A binder for this site on the Dicer dsRNA-binding fold domain of Dicer-like protein 2 from Pyricularia oryzae had to meet two kinds of chemistry at once. Strands presented a patch of aliphatic side chains, while the neighboring loop and helix presented backbone hydrogen-bonding groups and mixed, mostly positive charges.

Target sequence: AKGHLEHFCRVVTRSQQYVDASPEYLVTTKTTAFVGGKPIPILGVTVLLPASLPPNLRQAHSSRDWISERNAKKDAALQAYKMLYEAGLINEHLLPIRESDFVD

Starting 67-residue minibinder: SDYDEDEEKAMEIIDAARKLAKQGSNDKAVARMLLRFVDELLMDIEDPEIRRRLRRAKRLLKRIIAN

Structure prediction before any mutation:
Amino acid sequence: AKGHLEHFCRVVTRSQQYVDASPEYLVTTKTTAFVGGKPIPILGVTVLLPASLPPNLRQAHSSRDWISERNAKKDAALQAYKMLYEAGLINEHLLPIRESDFVD
Amino acid sequence: SDYDEDEEKAMEIIDAARKLAKQGSNDKAVARMLLRFVDELLMDIEDPEIRRRLRRAKRLLKRIIAN
């Protein structure tokens, strides 16, 4: 999802001028669990999308809390992708044929 | 890298699961929390040795929850 989201952001920010269109990930500690006396932050992620998108489509949030930052970012990216698809900004031609093809 | 951080978390969780089982603890809430973390890390960690230890920890935690 992250690679596809980055590609989408470049397409929709297709201006004749140089612009950084990469998604931005904001990691937030929601709470802290203690495991054997060691703190393990439990994380959420908000992904921010380019200003070329309508304001209500410029952010998405991870659907659950994670202990892995990588998993949290993947989740947020997936939520953004779904949001853009449901809004009609990503069509079937931009989606992979099968999601398993991405995780190979 | 994120990999090193996740592997470090995995070792802490594995150790906590072993201690919980060794103590004969019946704390199902802690066991369920640790099991959630183990399942999450198995989605991401590729190192076969760490995966093996995570799967063993999972079996220990499931036993505690079942009792």

The binder faced the site with its first two helices, and each trial made one or more swaps in the best design so far, called the template. All structures and binding outcomes here are predictions, with no experimental measurements behind them.

## Trial 1: Tyr3Glu + Met43Phe

Tyr3Glu + Met43Phe gave a binder predicted to be looser than the template. Tyr3 had packed against and hydrogen-bonded to target Arg70, which Glu3 only grazed. On helix 2, Phe43 left methionine's partner, target Trp66, for target Asn71 and Ser100 through Val103. Either loss could have outweighed the new packing, and neither swap was kept.

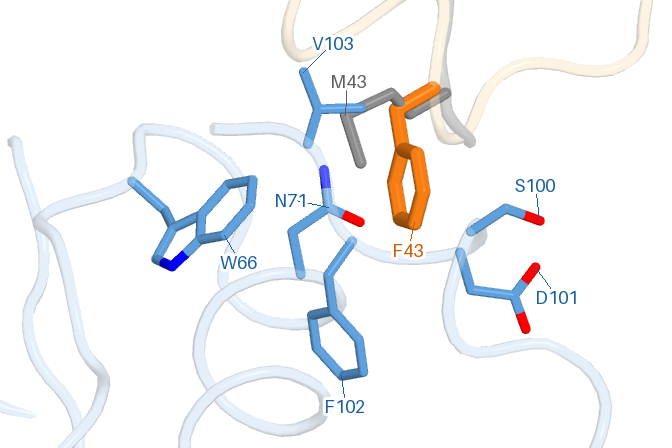
Met43Phe, with the old side chain gray, the new one orange and target residues, including Trp66, Asn71 and Phe102, blue. Only one of the repeated predictions is pictured each time, with dashes for its possible hydrogen bonds; the discussion ignores those that don't recur across predictions.

## Trial 2: Ala16Glu + Arg36Tyr

The modelled grip of the Ala16Glu + Arg36Tyr variant tightened, and it became the template. On helix 1, Glu16 rested against target Val35, which alanine had scarcely reached. On helix 2, Tyr36 replaced a positive charge near target Arg64 with packing and a hydrogen bond, and binder Glu40 gained a salt bridge to that arginine. Relieved repulsion and added packing were both plausible contributors.

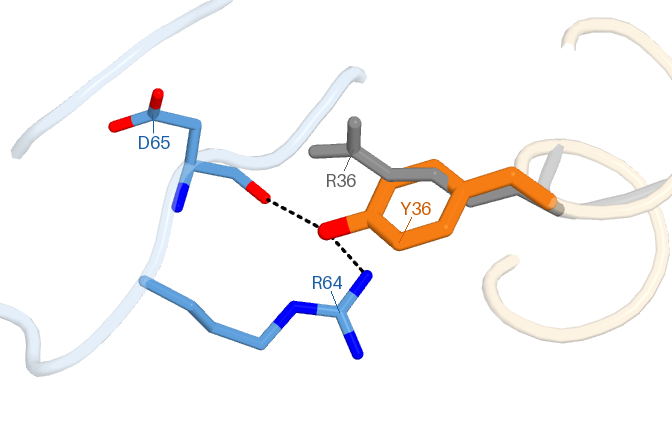
Arg36Tyr with target Arg64 and Asp65.

## Trial 3: Tyr3Asp + Ala31Phe + Glu40Asp

For predicted binding, Tyr3Asp + Ala31Phe + Glu40Asp was beneficial, and all three swaps were carried forward. Asp3 formed a salt bridge with target Arg70, which Tyr3 had ceased to engage. Position 31 had no lasting target contact before or after. The shorter Asp40 gave up target Arg64 and Ser68 but still held target Trp66, Ile67 and Asn71. The new charge pair may have helped, although no swap was isolated.

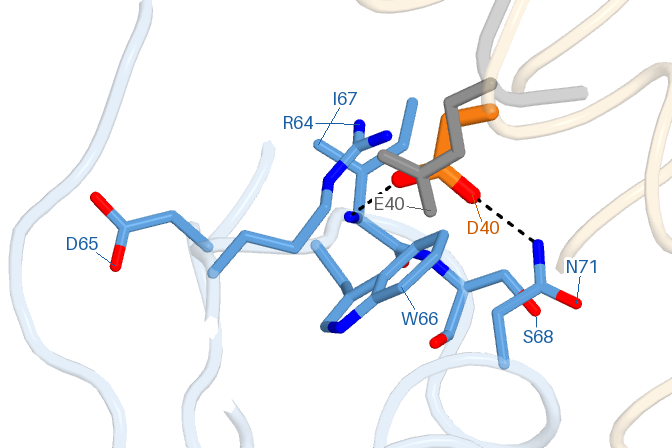
Glu40Asp with target Arg64 through Ser68 and Asn71.

## Trial 4: Asp3Tyr + Tyr36Arg

Variant Asp3Tyr + Tyr36Arg showed approximate parity in predicted affinity, so the template stood. Position 3 lost its salt bridge, and Arg36 again placed a like charge beside target Arg64. Binder Asp4 and Asp6, however, took over the pairing with target Arg70, suggesting that neighboring acids could cover for one another.

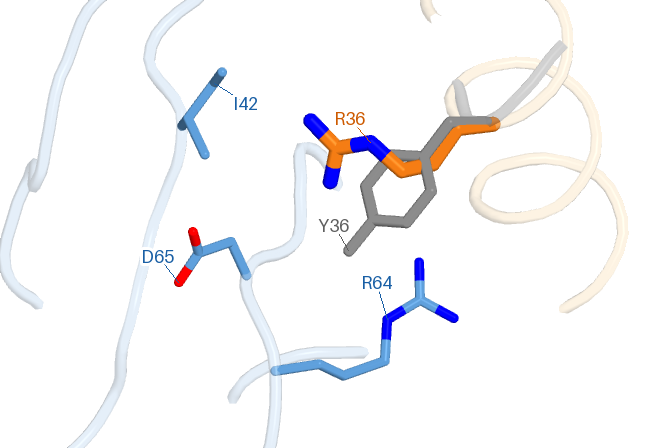
Tyr36Arg with target Ile42, Arg64 and Asp65.

## Trial 5: Leu34Met

With Leu34Met introduced, computed affinity fell sharply. Leu34 on helix 2 had sat against target Val35, whereas methionine found no stable partner. The salt bridge from binder Glu12 to target Lys38 also disappeared. Both side chains being hydrophobic, the branched shape of leucine probably mattered, and it was retained.

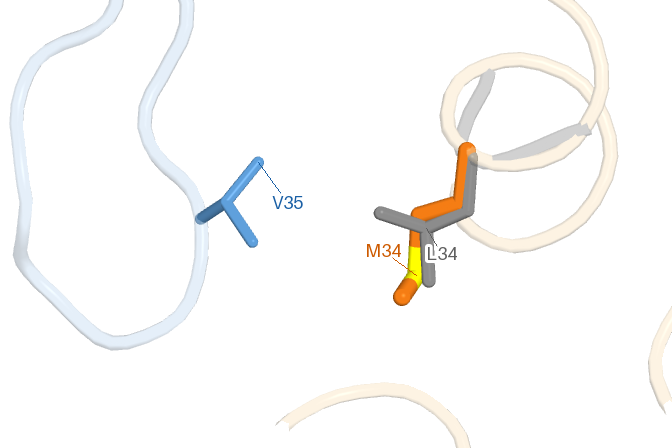
Leu34Met with target Val35.

## Trial 6: Asp2Asn + Leu34Glu + Asp40Phe

Our calculations indicated that Asp2Asn + Leu34Glu + Asp40Phe strongly disfavored complex formation, leaving no reliable bound structure. Asn2 removed a like charge near target Glu69, but Glu34 put a charge where leucine had covered target Val35. Phe40 also lacked the carboxylate that had bonded to target Ile67 and Asn71. Either mismatch could have been responsible.

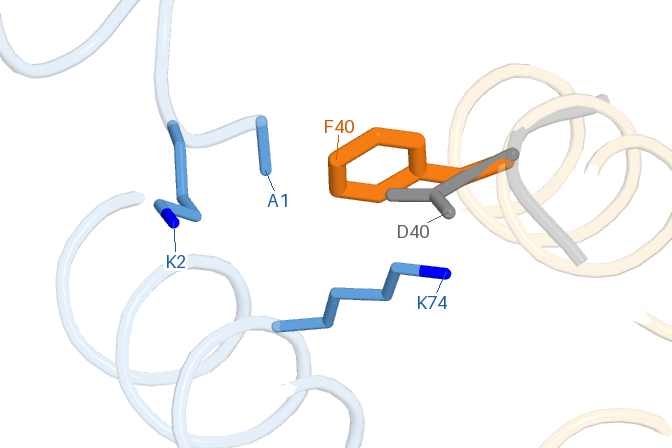
Asp40Phe, with the old binder laid onto the new pose, and target Ala1, Lys2 and Lys74.

## Trial 7: Phe37Thr + Leu41His

Phe37Thr + Leu41His yielded a binder predicted to be far looser than the template, and its placement was uncertain. On helix 2, Phe37 had spanned target Ala33, Val35, Ile42 and Ile67, while Leu41 also touched target Ile67. A small hydroxyl-bearing side chain and a polar ring presumably covered this hydrophobic surface poorly.

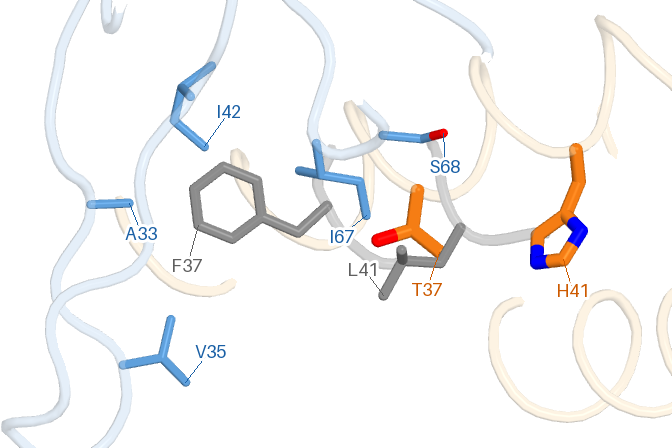
Phe37Thr + Leu41His with target Ala33, Val35, Ile42 and Ile67.

## Trial 8: Glu12Asp + Ile13Thr

The computed grip of the Glu12Asp + Ile13Thr variant loosened greatly, and no dependable binding mode emerged. On helix 1, Glu12 had paired with target Lys38, and Ile13 had leaned on target Ile40. Shorter reach at the first position, reduced hydrophobicity at the second, or both may have undone the fit.

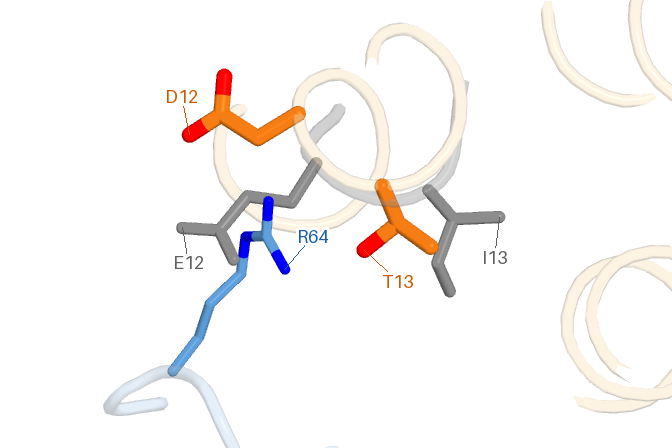
Glu12Asp + Ile13Thr, with the old binder laid onto the new pose, and target Arg64.

## Trial 9: Glu16Phe

For modelled binding, Glu16Phe was very harmful. Glu16 had lain against target Val35, but the variant could not be positioned with confidence, so its contacts offered no explanation. A rigid aromatic ring may have been too bulky here, despite the hydrophobic partner.

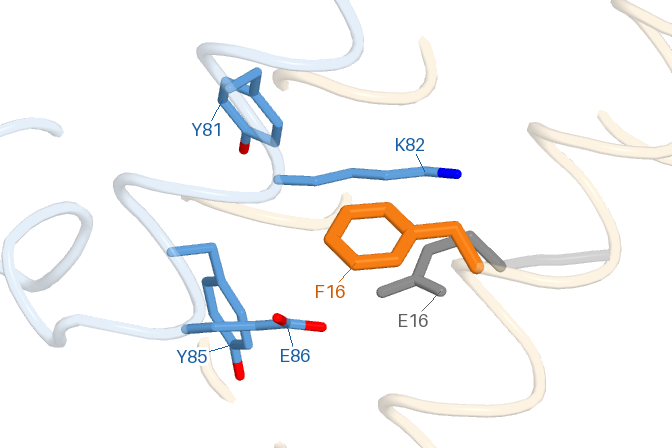
Glu16Phe, with the old binder laid onto the new pose, and target Tyr81, Lys82, Tyr85 and Glu86.

## Trial 10: Asp40Glu + Asp44Ser

Variant Asp40Glu + Asp44Ser came out near parity in predicted affinity and was not adopted. Glu40 regained the salt bridge to target Arg64 and the bond to the target Ser68 backbone. One helical turn along, Ser44 exchanged aspartate's salt bridge with target Arg70 for a backbone hydrogen bond. The gains and losses may have cancelled.

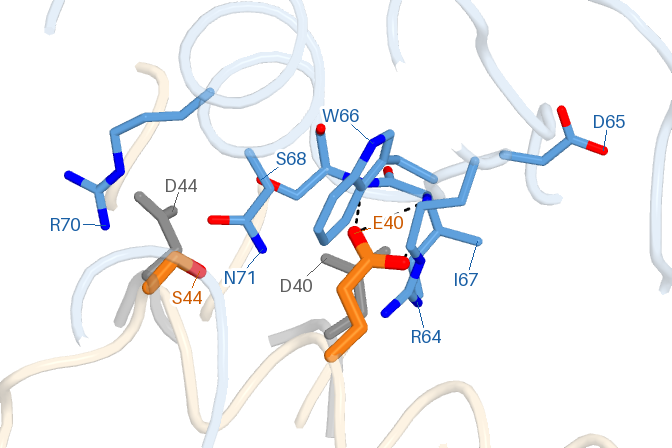
Asp40Glu + Asp44Ser with target Arg64 through Ser68, Arg70 and Asn71.

## Trial 11: Asp3Trp + Phe37Ile + Met43Phe

With Asp3Trp + Phe37Ile + Met43Phe introduced, expected affinity fell steeply, and the complex was poorly defined. The swaps removed an acid facing target Arg70, the ring covering the hydrophobic patch and the methionine against target Trp66. Isoleucine may have lacked the ring's reach, but the effects could not be separated.

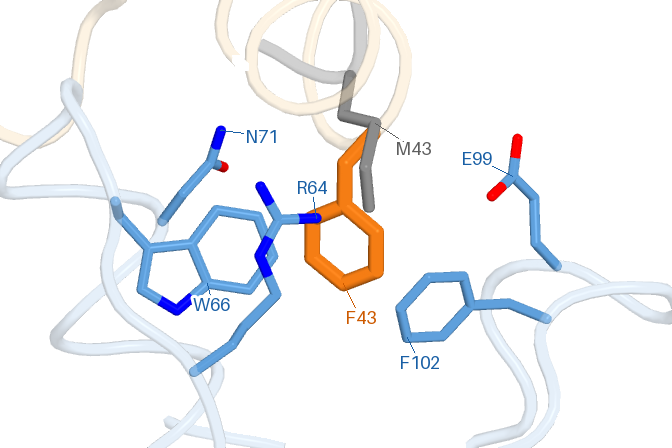
Met43Phe with target Arg64, Trp66, Asn71, Glu99 and Phe102.

## Trial 12: Glu12Ile

Our calculations indicated that Glu12Ile favored complex formation, and the swap entered the template. Ile12 gave up the salt bridge to target Lys38 but still packed against that residue and added target Val35. Binder Lys9 meanwhile lost contact with target Ile40. Exposed salt bridges often contribute little because water competes for both charges, so burying nonpolar surface was probably worth more.

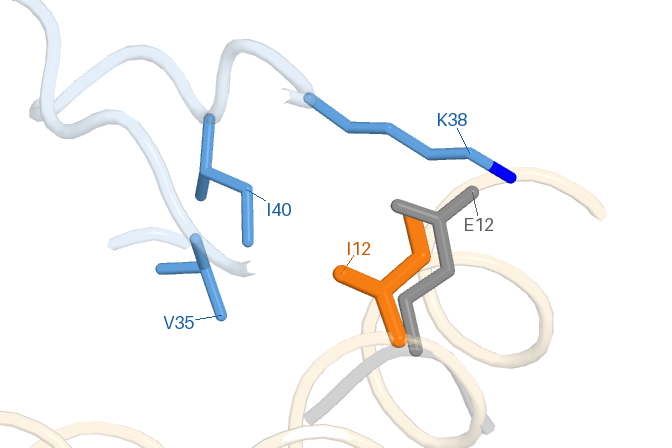
Glu12Ile with target Val35, Lys38 and Ile40.

## Trial 13: Asp3Glu + Asp6Gln + Phe37Val

The binder carrying Asp3Glu + Asp6Gln + Phe37Val was predicted to be much looser than the template and had no trustworthy docked arrangement. Glu3 preserved the charge, Gln6 replaced the acid bonded to target Ser68, and Val37 offered much less surface than phenylalanine. Loss of the ring was again a likely cause, though it was never tested alone.

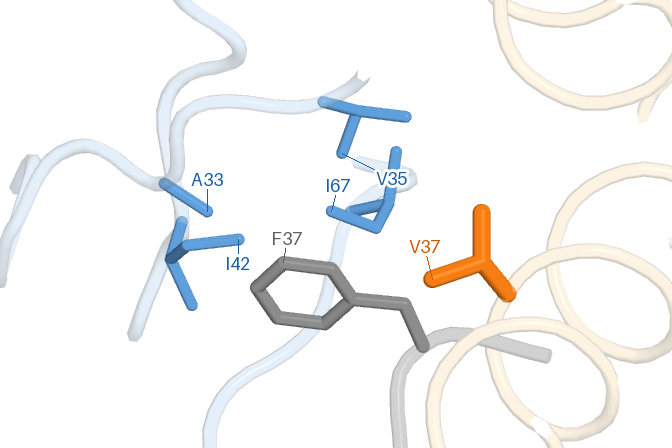
Phe37Val with target Ala33, Val35, Ile42 and Ile67.

## Trial 14: Leu34Pro + Tyr36Asn + Asp40Tyr

The predicted grip of the Leu34Pro + Tyr36Asn + Asp40Tyr variant loosened severely, leaving its contacts unresolved. In the template, Leu34 had met target Val35, Tyr36 target Asp65, and Asp40 target Trp66, Ile67 and Asn71. Proline could have distorted helix 2, and Tyr40 could have crowded the target loop.

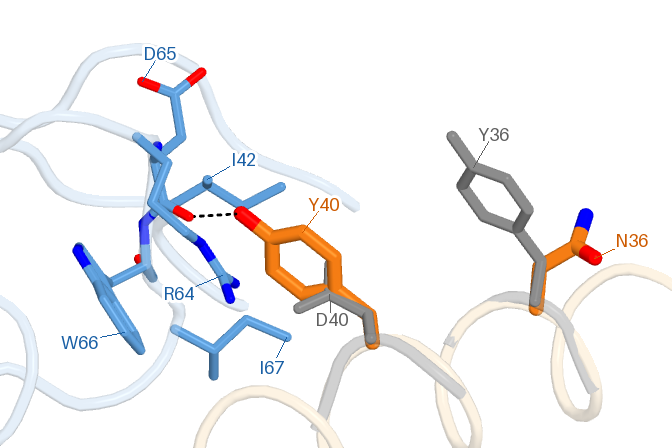
Tyr36Asn + Asp40Tyr, with the old binder laid onto the new pose, and target Ile42 and Arg64 through Ile67.

## Trial 15: Asp6His + Met33Tyr

For computed binding, Asp6His + Met33Tyr was harmful. His6 lost aspartate's hydrogen bond to target Ser68, although it still touched that residue and gained packing and a hydrogen bond with target Arg70. Position 33 only brushed the target in either form. The contacts did not clearly explain the decline.

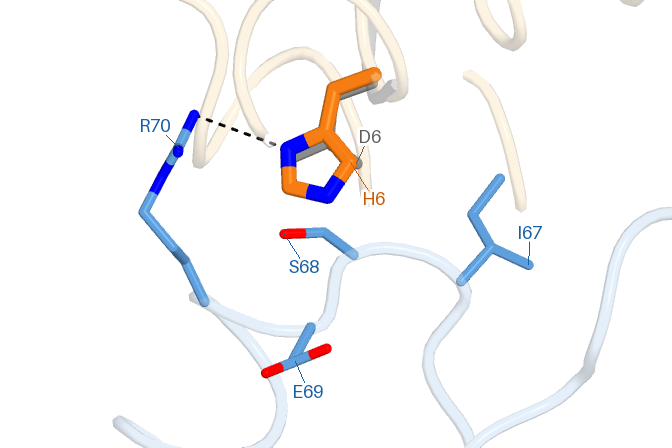
Asp6His with target Ile67 through Arg70.

## Trial 16: Glu16Arg + Tyr36His + Asp44Thr

Variant Glu16Arg + Tyr36His + Asp44Thr was roughly at parity in predicted affinity, leaving the template unchanged. Arg16 kept contact with target Val35 and added target Gly36, while His36 bonded to target Arg64 instead of Asp65. Thr44 traded the salt bridge with target Arg70 for packing against target Asn71. New contacts from binder Met43 and Arg51 to target Ser100 and Asp104, respectively, may have offset that loss.

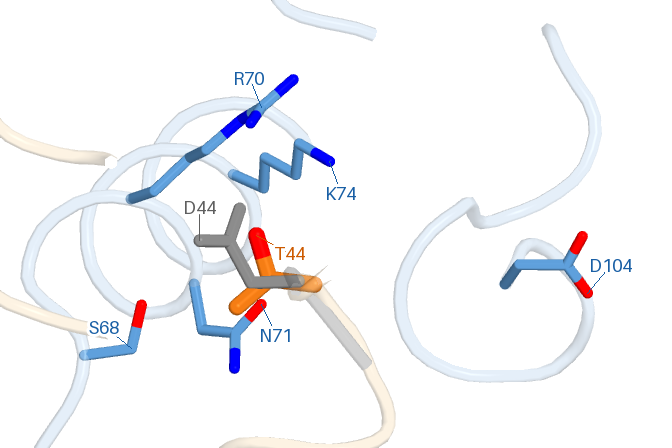
Asp44Thr with target Ser68, Arg70, Asn71, Lys74 and Asp104.

## Trial 17: Glu16Gln + Asp40Phe

With Glu16Gln + Asp40Phe introduced, modelled affinity fell a long way, and no convincing complex formed. Glutamine is close in size to the glutamate that had touched target Val35. Suspicion therefore rested more on Phe40, whose ring could not reproduce aspartate's hydrogen bonds to target Asn71 and the target Ile67 backbone.

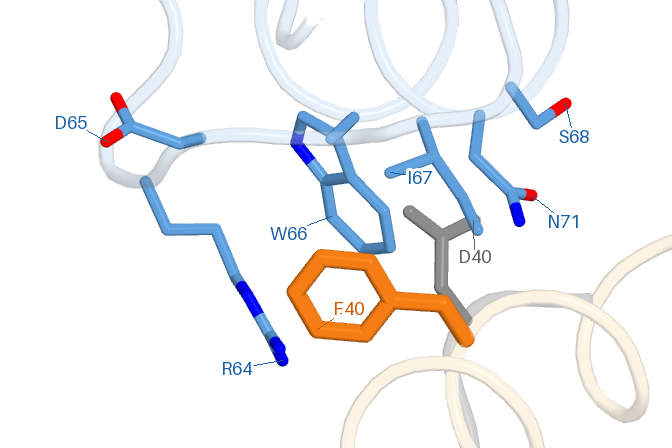
Asp40Phe with target Arg64 through Ser68 and Asn71.

## Trial 18: Glu16Thr

Our calculations indicated that Glu16Thr was about neutral toward complex formation, and Glu16 stayed. Threonine preserved the contact with target Val35, and binder Asp40 added a bond to the target Ser68 backbone. Position 16 thus appeared not to need a negative charge.

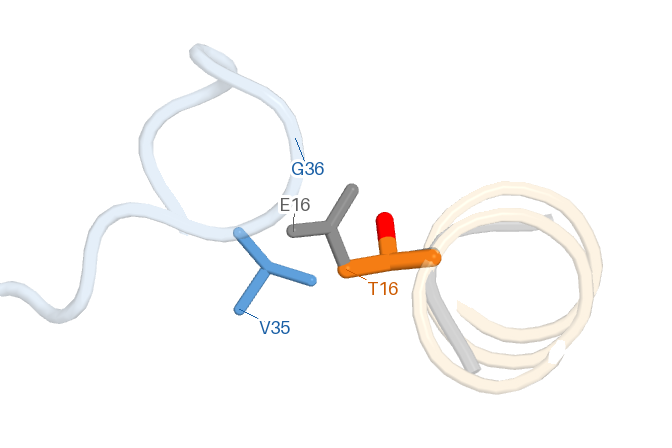
Glu16Thr with target Val35 and Gly36.

## The final design and the target's preferences

The best design arose in trial 12 and carried Tyr3Asp + Glu12Ile + Ala16Glu + Ala31Phe + Arg36Tyr + Glu40Asp. It was predicted to bind far better than the starting binder, through a confidently modelled interface.

Final sequence: SDDDEDEEKAMIIIDEARKLAKQGSNDKAVFRMLLYFVDDLLMDIEDPEIRRRLRRAKRLLKRIIAN

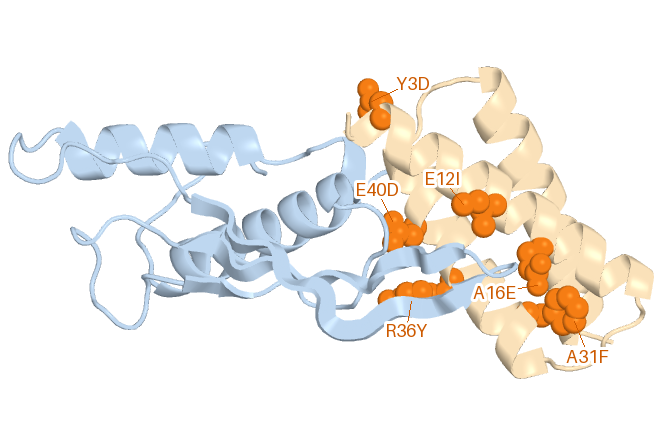
The final complex, with the target pale blue, the binder pale orange and side chains that differ from the start as orange spheres.

The predictions favored a closely fitted hydrophobic center. Binder Phe37 covered target Ala33, Val35, Ile42 and Ile67, flanked by binder Ile12, Ile13, Leu34 and Leu41. Single swaps supported branched aliphatic side chains at binder positions 12 and 34, both against target Val35, whereas evidence for the others came from combined swaps.

Beside that center, the predictions favored aspartate or glutamate at binder position 40 to bond with the target loop backbone, and acids near target Arg70, with some freedom in their placement. The best design also held Asp6 against target Ser68 and Met43 against target Trp66. Binder position 16 accepted glutamate, threonine or arginine, and position 36 accepted tyrosine or, alongside other swaps, histidine or arginine.

The clearest binder swaps to avoid were Leu34Met and Glu16Phe. Large predicted losses also accompanied every variant with an aromatic residue at binder position 40, a smaller residue in place of Phe37, or any replacement of Leu34.